Designing an antibody Fv against a mycobacterial helicase

The target was a superfamily II DNA helicase from Mycobacteriales, possibly a single domain of it, with this sequence: MAEVFVIDRILTKPGQTRRFVDRYLAEYAPGARERGMTLQNVLVSPPIWFDDQSNTVTITWSLPSPLAWWQMTWQGRPDATVGQWWSAIDELVVERTRSVAAAAHDVDALCGEATDV

The starting antibody Fv had these heavy and light variable domains: VH: EVQLVESGGGLVQPGGSLRLSCAASGFTISDYIIHWVRQAPGKGLEWVAKIEVAKNEKYYADSVKGRFTISADTSKNTAYLQMNSLRAEDTAVYYCSRQRVILLGLYFAYWGQGTLVTVSS VL: DIQMTQSPSSLSASVGDRVTITCRASQDIDNELAWYQQKPGKAPKLLIYSASRLHSGVPSRFSGSRSGTDFTLTISSLQPEDFATYYCQQYYNYPPFTFGQGTKVEIK

Computed backbone of the complex, before any changes:
Amino acid sequence: MAEVFVIDRILTKPGQTRRFVDRYLAEYAPGARERGMTLQNVLVSPPIWFDDQSNTVTITWSLPSPLAWWQMTWQGRPDATVGQWWSAIDELVVERTRSVAAAAHDVDALCGEATDV
Amino acid sequence: EVQLVESGGGLVQPGGSLRLSCAASGFTISDYIIHWVRQAPGKGLEWVAKIEVAKNEKYYADSVKGRFTISADTSKNTAYLQMNSLRAEDTAVYYCSRQRVILLGLYFAYWGQGTLVTVSS
Amino acid sequence: DIQMTQSPSSLSASVGDRVTITCRASQDIDNELAWYQQKPGKAPKLLIYSASRLHSGVPSRFSGSRSGTDFTLTISSLQPEDFATYYCQQYYNYPPFTFGQGTKVEIK
């Protein structure tokens, strides 16, 4: 069973990085855990709480399988409170992306046309 | 060889009930998600219900909620669709299908031959 | 629910023709779309998933593409066995999965 990763990359507005991280962990993370995600790390780059500059925040979550990823996704997409949270937090954000990843050695098994046995 | 075989279709009056069976072979249904998809005569495909067999989690289309119940018996490797309070618009060929889930894809690769349900007075 | 609108509803073509079928989603569905082929009296057969990825055993004359919410199935050179009805299906917002109404490809 191959792990799947969800990676949030956030470019924060100048001076807003600590506030973003605090709200992400207090407000977003509990629901994300309820949808089956496990928090792996929260990284701030550069590792300085600027008063007047932006940071990139990289948050990595894991799920134990592709099915767990689909189950998480189907819970979150119709949940208006998830979308509302992201819309609200955008006041602290310049741009954000979410990507899905896997270990390179798992890619053929996870994303290719596998024989269904 | 992966196979799904539907049975239990037939003619029934409005308000009646039928139970459809989906017998699986070549795989263990407890490891998969089983769906029912129907097709009214001369019409397109409509998703009806699914069961995540391992978790016994069930989901239904709005058109059948409260009337249909999907279930599975892992000892018989068979999924079921109990259809109650049948209406004329439930007339269709009913297919069961096994869902394949990969990270970039979710699809119905394996289908049974279908069983016809006719609801008519 | 996400509505999938196929066009045309039917078309007539000759063996060797290039055939194009379009499916439009009522909202963004990313690449989460599959194409199926169905012959009379038979269950649907998966052709393409993830908008453009060919299912195992499907001939390379079939291809899929996406432009925004418009998805296209193309048969580059129609063969006698390709006369069938084709359906698109979204799996972005589930449940329910929703299918297009179908496109019948007939012999000219």
């Amino acid at each position: 069973m191959a792990e799947v990763f969800v990676i949030d990359r956030i470019l924060t507005k100048p001076g807003q990085t600590r506030r973003f991280v605090d709200r992400y962990l207090a407000e977003y993370a509990p629901g994300a855990r309820e949808r089956g995600m496990t928090l792996q790390n929260v990284l701030v780059s550069p590792p300085i709480w600027f008063d007047d500059q932006s940071n990139t925040v990289t948050i990595t979550w894991s799920l134990p399988s592709p099915l767990a990823w689909w189950q998480m996704t189907w819970q979150g997409r119709p949940d208006a409170t998830v979308g509302q949270w992201w819309s609200a937090i955008d006041e602290l954000v310049v741009e954000r992306t979410r990507s899905v990843a896997a270990a390179a050695h798992d890619v053929d098994a996870l994303c290719g046309e596998a024989t269904d046995v | 060889e992966v196979q799904l075989v539907e049975s239990g279709g037939g003619l029934v009056q409005p308000g009646g009930s039928l139970r459809l069976s989906c017998a699986a072979s070549g795989f263990t249904i407890s490891d998969y998600i089983i769906h029912w998809v129907r097709q009214a005569p001369g019409k397109g495909l409509e998703w009806v219900a699914k069961i995540e067999v391992a978790k016994n989690e069930k989901y239904y289309a709005d058109s059948v909620k409260g009337r249909f119940t999907i279930s599975a018996d892992t000892s018989k490797n068979t999924a079921y669709l109990q259809m109650n309070s049948l209406r004329a618009e439930d007339t269709a060929v009913y297919y069961c299908s096994r869902q394949r889930v990969i990270l970039l894809g979710l699809y119905f690769a394996y289908w049974g031959q279908g069983t016809l349900v006719t609801v008519s007075s | 629910d996400i509505q999938m609108t196929q066009s045309p509803s039917s078309l007539s073509a000759s063996v060797g023709d290039r055939v194009t079928i379009t499916c439009r989603a009522s909202q963004d569905i990313d690449n989460e779309l599959a194409w199926y082929q169905q012959k009379p009296g038979k269950a649907p057969k998966l052709l393409i998933y993830s908008a453009s990825r060919l299912h195992s055993g499907v001939p390379s004359r079939f291809s899929g593409s996406r432009s925004g919410t418009d998805f296209t199935l193309t048969i580059s050179s129609l063969q006698p066995e390709d006369f069938a009805t084709y359906y698109c299906q979204q799996y972005y917002n589930y449940p329910p999965f929703t299918f297009g109404q179908g496109t019948k490809v007939e012999i000219k």

Heavy-chain residues carry the prefix H:, light-chain residues L:, and target residues none. Numbering is sequential along each chain and follows no antibody scheme. All structures were computed rather than measured, so every effect on binding is a prediction.

The site combined a helical face bearing P66, L67, W69, W70, Q71, W74 and R77 with the strand residues V4 and V100, a helical stretch around L110 and C111, and an acidic loop containing E113 and D116. In the starting model, CDR-H3 lay against the hydrophobic residues and formed salt bridges with D116, while the light chain reached W70, W74, R77 and E113. Each design was made from, and compared with, the best one so far, called the template.

Design 1. The edits H:L106G, L:H55Q and L:N93F were together predicted to be unfavorable for binding. In the template, H:L106 of CDR-H3 packed against W70 and W74, L:H55 of CDR-L2 hydrogen-bonded to E113, and L:N93 of CDR-L3 only grazed R77. The variant could not be placed on the target with confidence, so its contacts were unknown. Glycine would strip a hydrophobic side chain from the tryptophans and loosen the loop, a plausible cost, although any of the edits could have contributed. The template was kept.

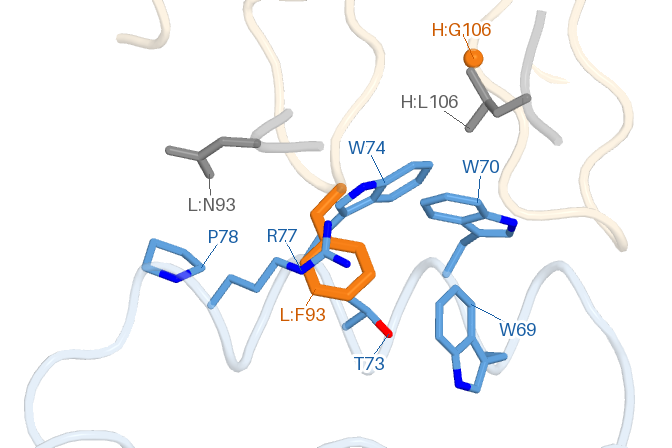
L:N93F and H:L106G laid onto the template's pose near W70, W74 and R77, with old side chains in gray, new ones in orange and target residues in blue. These views use one predicted model apiece and draw its polar contacts as dashes; the discussion ignores those that don't recur across predictions.

Design 2. For L:E32D, the calculations indicated that complex formation was favored. This CDR-L1 position packed against W70 and formed a salt bridge with R77 both before and after the edit, so the contacts did not explain the gain. Aspartate carries the same charge on a side chain one methylene shorter, and may have held the bridge with less loss of flexibility. This design became the template.

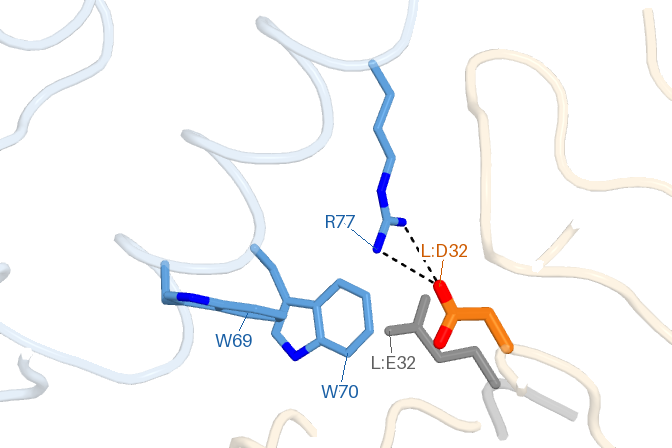
L:E32D beside W69, W70 and R77.

Design 3. With H:L103M, H:L104I and L:Y49K, predicted affinity fell far below that of the template. H:L103 had nestled among V4, P66, W69, V100 and C111, with a backbone hydrogen bond to L110. Its neighbor H:L104 had no stable contact, and the framework residue L:Y49 packed against and hydrogen-bonded to E113. No reliable pose emerged. Flexible methionine may have filled the hydrophobic pocket less well than leucine, and lysine gave up an aromatic ring even though its charge suited E113. The effects could not be separated, and the edits were discarded.

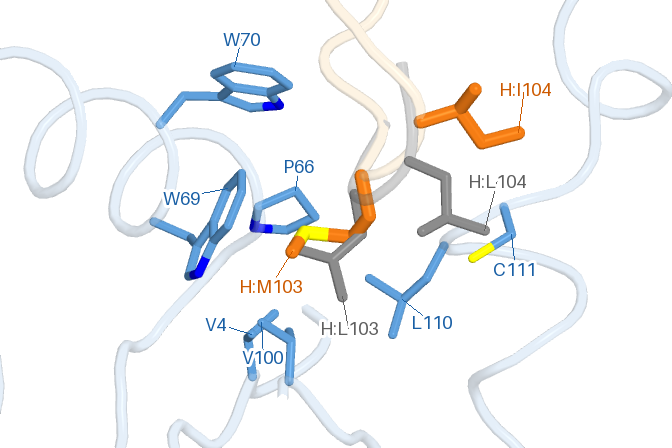
H:L103M and H:L104I with V4, P66, W69, V100, L110 and C111.

Design 4. The combination of H:Y32K, L:D32E and L:N93D seemed to do little to modeled binding. In CDR-H1, H:Y32 had made no lasting contact, and the lysine only brushed V117. The restored glutamate at L:32 kept the packing on W70 and the salt bridge with R77, while L:D93 lost the asparagine's faint touch on P78. Since glutamate had already fared worse than aspartate at L:32, another edit may have offset its cost. The template stayed unchanged.

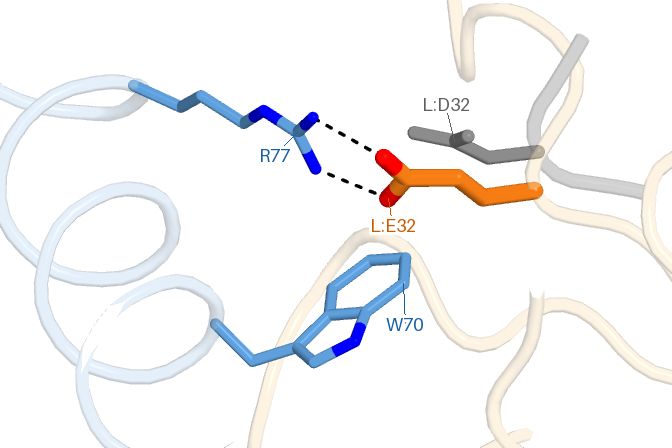
L:D32E beside W70 and R77.

Design 5. The single edit H:I102D had a strongly unfavorable predicted effect on binding. The isoleucine, in CDR-H3, had packed against C111 and made a backbone hydrogen bond to W70. With aspartate there, the complex could not be modeled with confidence. A carboxylate is costly to remove from water, and this one probably faced a nonpolar surface with no compensating charge and an acidic loop nearby. The edit was rejected.

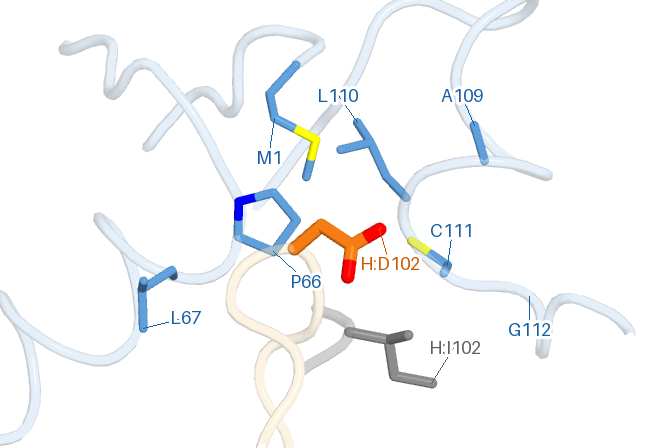
H:I102D laid onto the template's pose near P66, L67, L110 and C111.

Design 6. For H:V101W, H:L104H and L:D32W, the calculations indicated that complex formation was disfavored. H:V101 had packed against P66 and L67, H:L104 had no persistent partner, and L:D32 had contacted both W70 and R77. The variant found no dependable pose. Tryptophan may have been too bulky for the valine's place against the helix, and at L:32 it could not form a salt bridge. Neither explanation was tested alone here, and the template was retained.

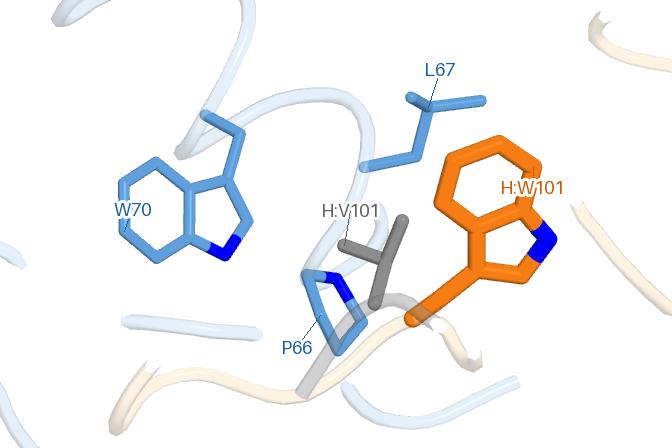
H:V101W beside P66, L67 and W70.

Design 7. With H:Y32K alone, predicted affinity improved on the template. Neither tyrosine nor lysine held a steady contact with the target, so no direct interaction accounted for the result. A positive charge near the acidic end of the target may have supplied longer-range attraction. The gain fitted the idea that opposing effects had canceled in design 4. H:K32 was carried forward alongside L:D32.

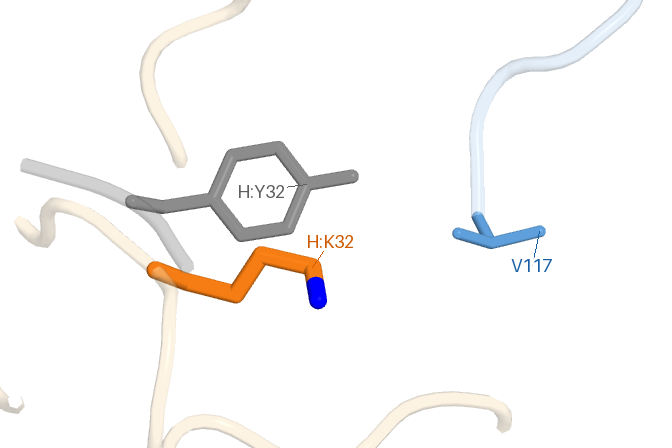
H:Y32K near V117.

Design 8. The edits H:G105F, L:Y92Q and L:F97A seemed to hurt modeled binding severely. H:G105 had lain just within reach of W70. In CDR-L3, L:Y92 had packed against R77 and made backbone hydrogen bonds to W74 and R77, while L:F97 packed against W74. No trustworthy pose was obtained. The edits removed aromatic rings from one part of the helical face and added one where glycine may have left little room. Lost packing and crowding were both possible causes, and none of the edits was kept.

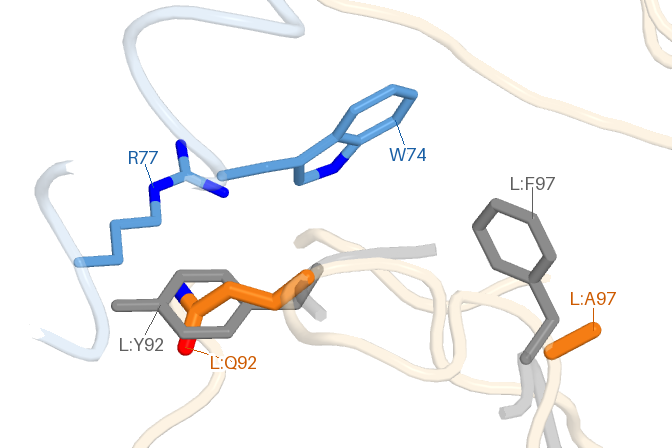
L:Y92Q and L:F97A beside W74 and R77.

Design 9. The predicted effect of H:L104F on binding was essentially null. In this template the leucine packed against W69 and V100, whereas phenylalanine only skimmed W70, and neighboring H:L103 lost its contact with P66. That these losses cost so little suggested that H:104, whose contacts varied from model to model, was not an anchor. The template kept its leucine.

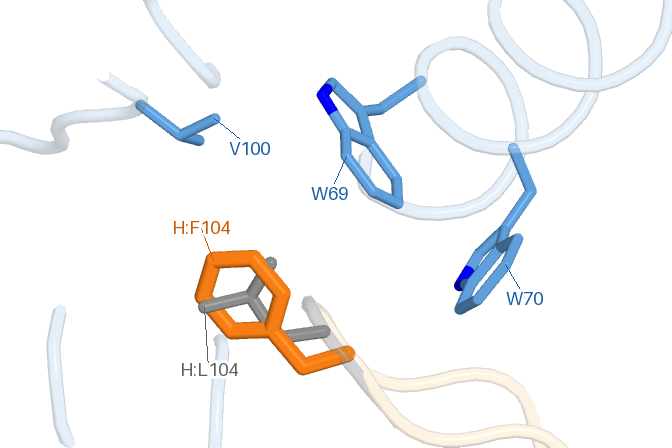
H:L104F with W69, W70 and V100.

Design 10. For H:I33V, H:Q99W and H:L106V, the calculations indicated that complex formation was strongly favored. Shortening H:I33 in CDR-H1 removed its contact with L67, but H:W99 in CDR-H3 now packed against that leucine, where the glutamine had only grazed W74. H:V106 preserved the packing on W70 and W74. Elsewhere, H:I102 and H:L103 lost contact with C111, and H:L104 with W69. The broad indole may have covered L67 better, with the smaller valines leaving it room, but no edit could be credited individually. All three entered the template.

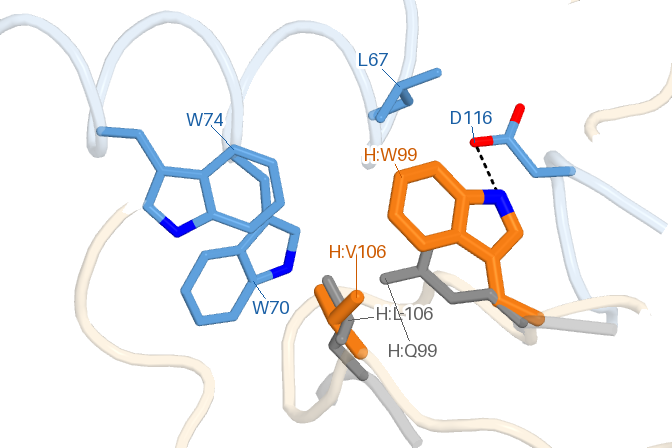
H:L106V and H:Q99W with L67, W70, W74 and D116.

Design 11. When H:L104F was made in the new template, predicted affinity showed no real departure. The leucine now barely reached W70, and phenylalanine packed against C111. This edit had thus lost packing in one background and gained it in another, without a clear effect in either. The position appeared to accept either hydrophobic residue, and the template was unchanged.

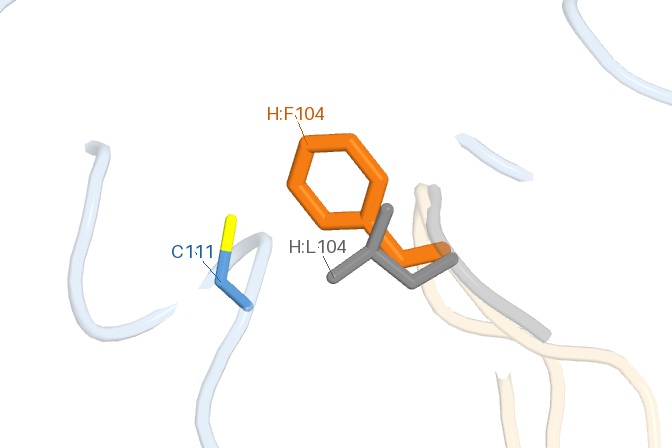
H:L104F beside C111.

Design 12. The combination of H:I102V, L:Y92R and L:Y94H seemed to make little difference to modeled binding. H:V102 kept the backbone hydrogen bond to W70 and, unlike the earlier aspartate, remained nonpolar and branched. L:H94 packed against W74 as the tyrosine had. L:R92 retained the packing and backbone hydrogen bond with R77, but lost the bond to W74 and brought like charges together. Arginines can stack through their flat guanidinium groups, which may have softened that penalty. The edits were tolerated as a set but not adopted.

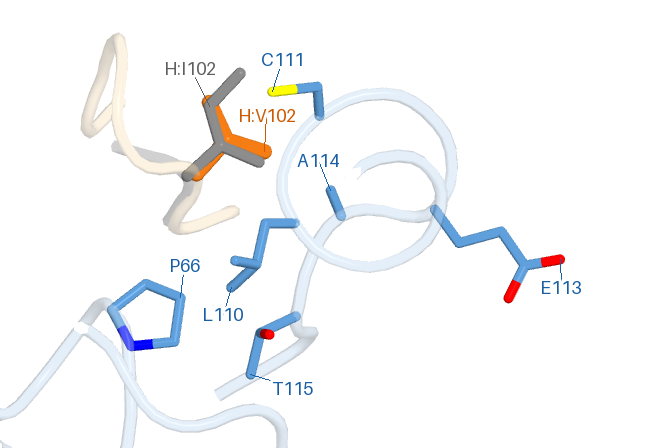
H:I102V near P66, L110, C111 and T115.

Design 13. The edits H:K32T, L:D32W and L:Y92V had an unfavorable predicted effect on binding. Threonine gave up the lysine's charge and its packing on V117 in this template. L:W32 still lay against W70 but lacked the salt bridge with R77, and L:V92 packed against R77 without the tyrosine's backbone hydrogen bonds. H:L103 also lost P66. New hydrogen bonds to R77 from L:N93 and the backbone of L:D28, and packing of H:L104 on C111, did not compensate. Replacing both residues that had earlier brought gains probably contributed, and the template stood.

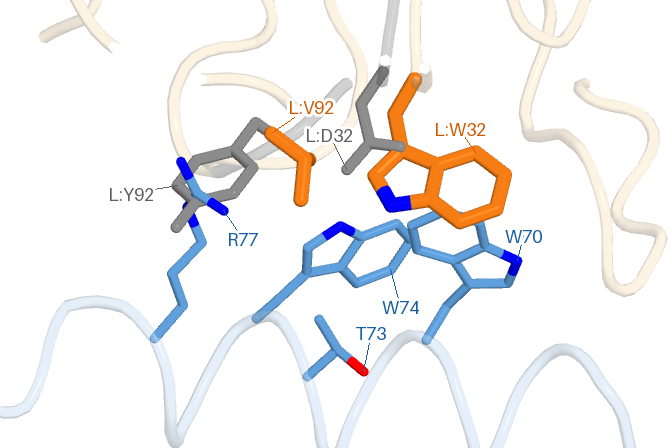
L:Y92V and L:D32W with W70, W74 and R77.

Design 14. For L:Y92L alone, the calculations indicated that complex formation was disfavored. Leucine still packed against R77 and kept the backbone hydrogen bond to W74, but lost the one to R77. The salt bridge from L:D32 to R77 also disappeared, while H:L103 regained C111. A flat group at L:92, such as tyrosine's ring or perhaps arginine's guanidinium, may have held R77 in position for its other partners. Tyrosine was retained.

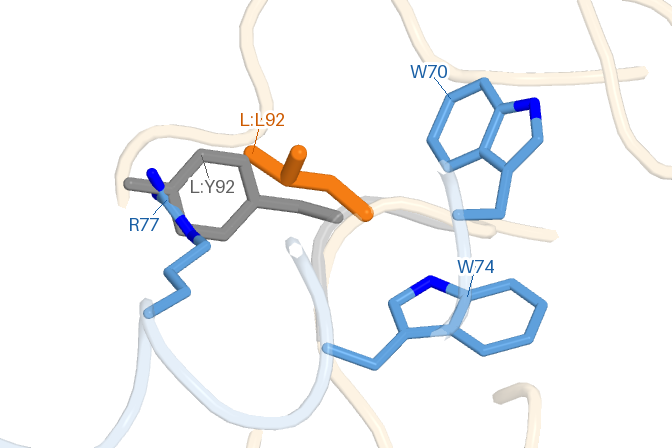
L:Y92L with W70, W74 and R77.

Design 15. With L:H55Q alone, predicted affinity stayed about level with the template. The histidine no longer held E113 as it had at the start, and glutamine made no stable contact either. Exchanging polar residues outside the interface would be expected to matter little, although this did not establish that the edit had been harmless in design 1. It was not adopted.

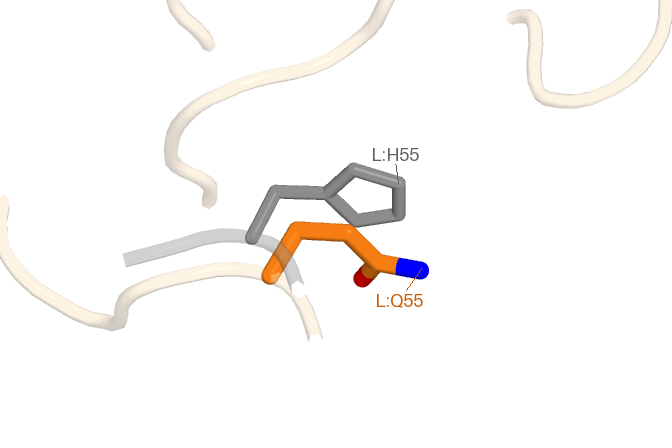
L:H55Q, with no target residue close enough to be drawn.

The best design overall was design 10, which carried H:Y32K, H:I33V, H:Q99W, H:L106V and L:E32D. It was predicted to bind far better than the starting antibody, with moderate confidence in the modeled interface. Its sequences were: VH: EVQLVESGGGLVQPGGSLRLSCAASGFTISDKVIHWVRQAPGKGLEWVAKIEVAKNEKYYADSVKGRFTISADTSKNTAYLQMNSLRAEDTAVYYCSRWRVILLGVYFAYWGQGTLVTVSS VL: DIQMTQSPSSLSASVGDRVTITCRASQDIDNDLAWYQQKPGKAPKLLIYSASRLHSGVPSRFSGSRSGTDFTLTISSLQPEDFATYYCQQYYNYPPFTFGQGTKVEIK

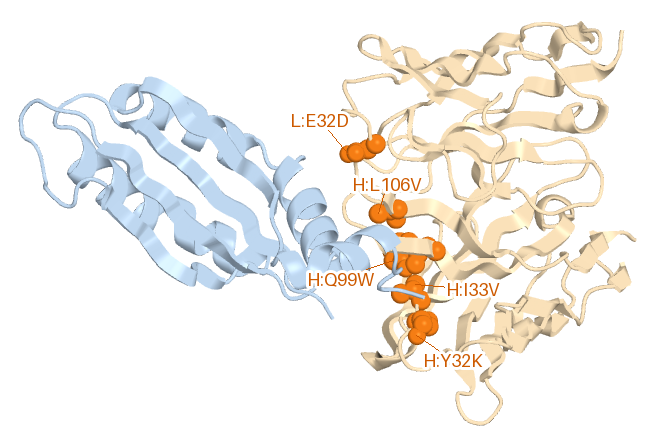
The whole final complex, with the target in pale blue, the binder in pale orange and side chains that differ from the start as orange spheres.

Against this target, the predictions favored a hydrophobic CDR-H3, with H:W99 on L67, compact H:V101 on P66 and L67, a branched nonpolar residue at H:102, H:L103 among V4, P66, W69, V100 and L110, and H:V106 against W70 and W74. Tryptophan at H:99 and valine at H:106 were supported only as a set with H:V33. On the light chain, the models favored a short acid at L:32 and a flat side chain at L:92 to hold R77, with L:Y91, L:Y94 and L:P96 covering the target's tryptophans. Lysine was preferred to tyrosine at H:32, whereas H:104 and L:55 tolerated the single edits tried, and the starting contacts with E113 and D116 appeared dispensable. The clearest things to avoid were an acid at H:102 and leucine at L:92. Combined edits also argued, less directly, against losing the charge at L:32, adding bulk at H:101 or H:105, and stripping side chains away from W70 and W74.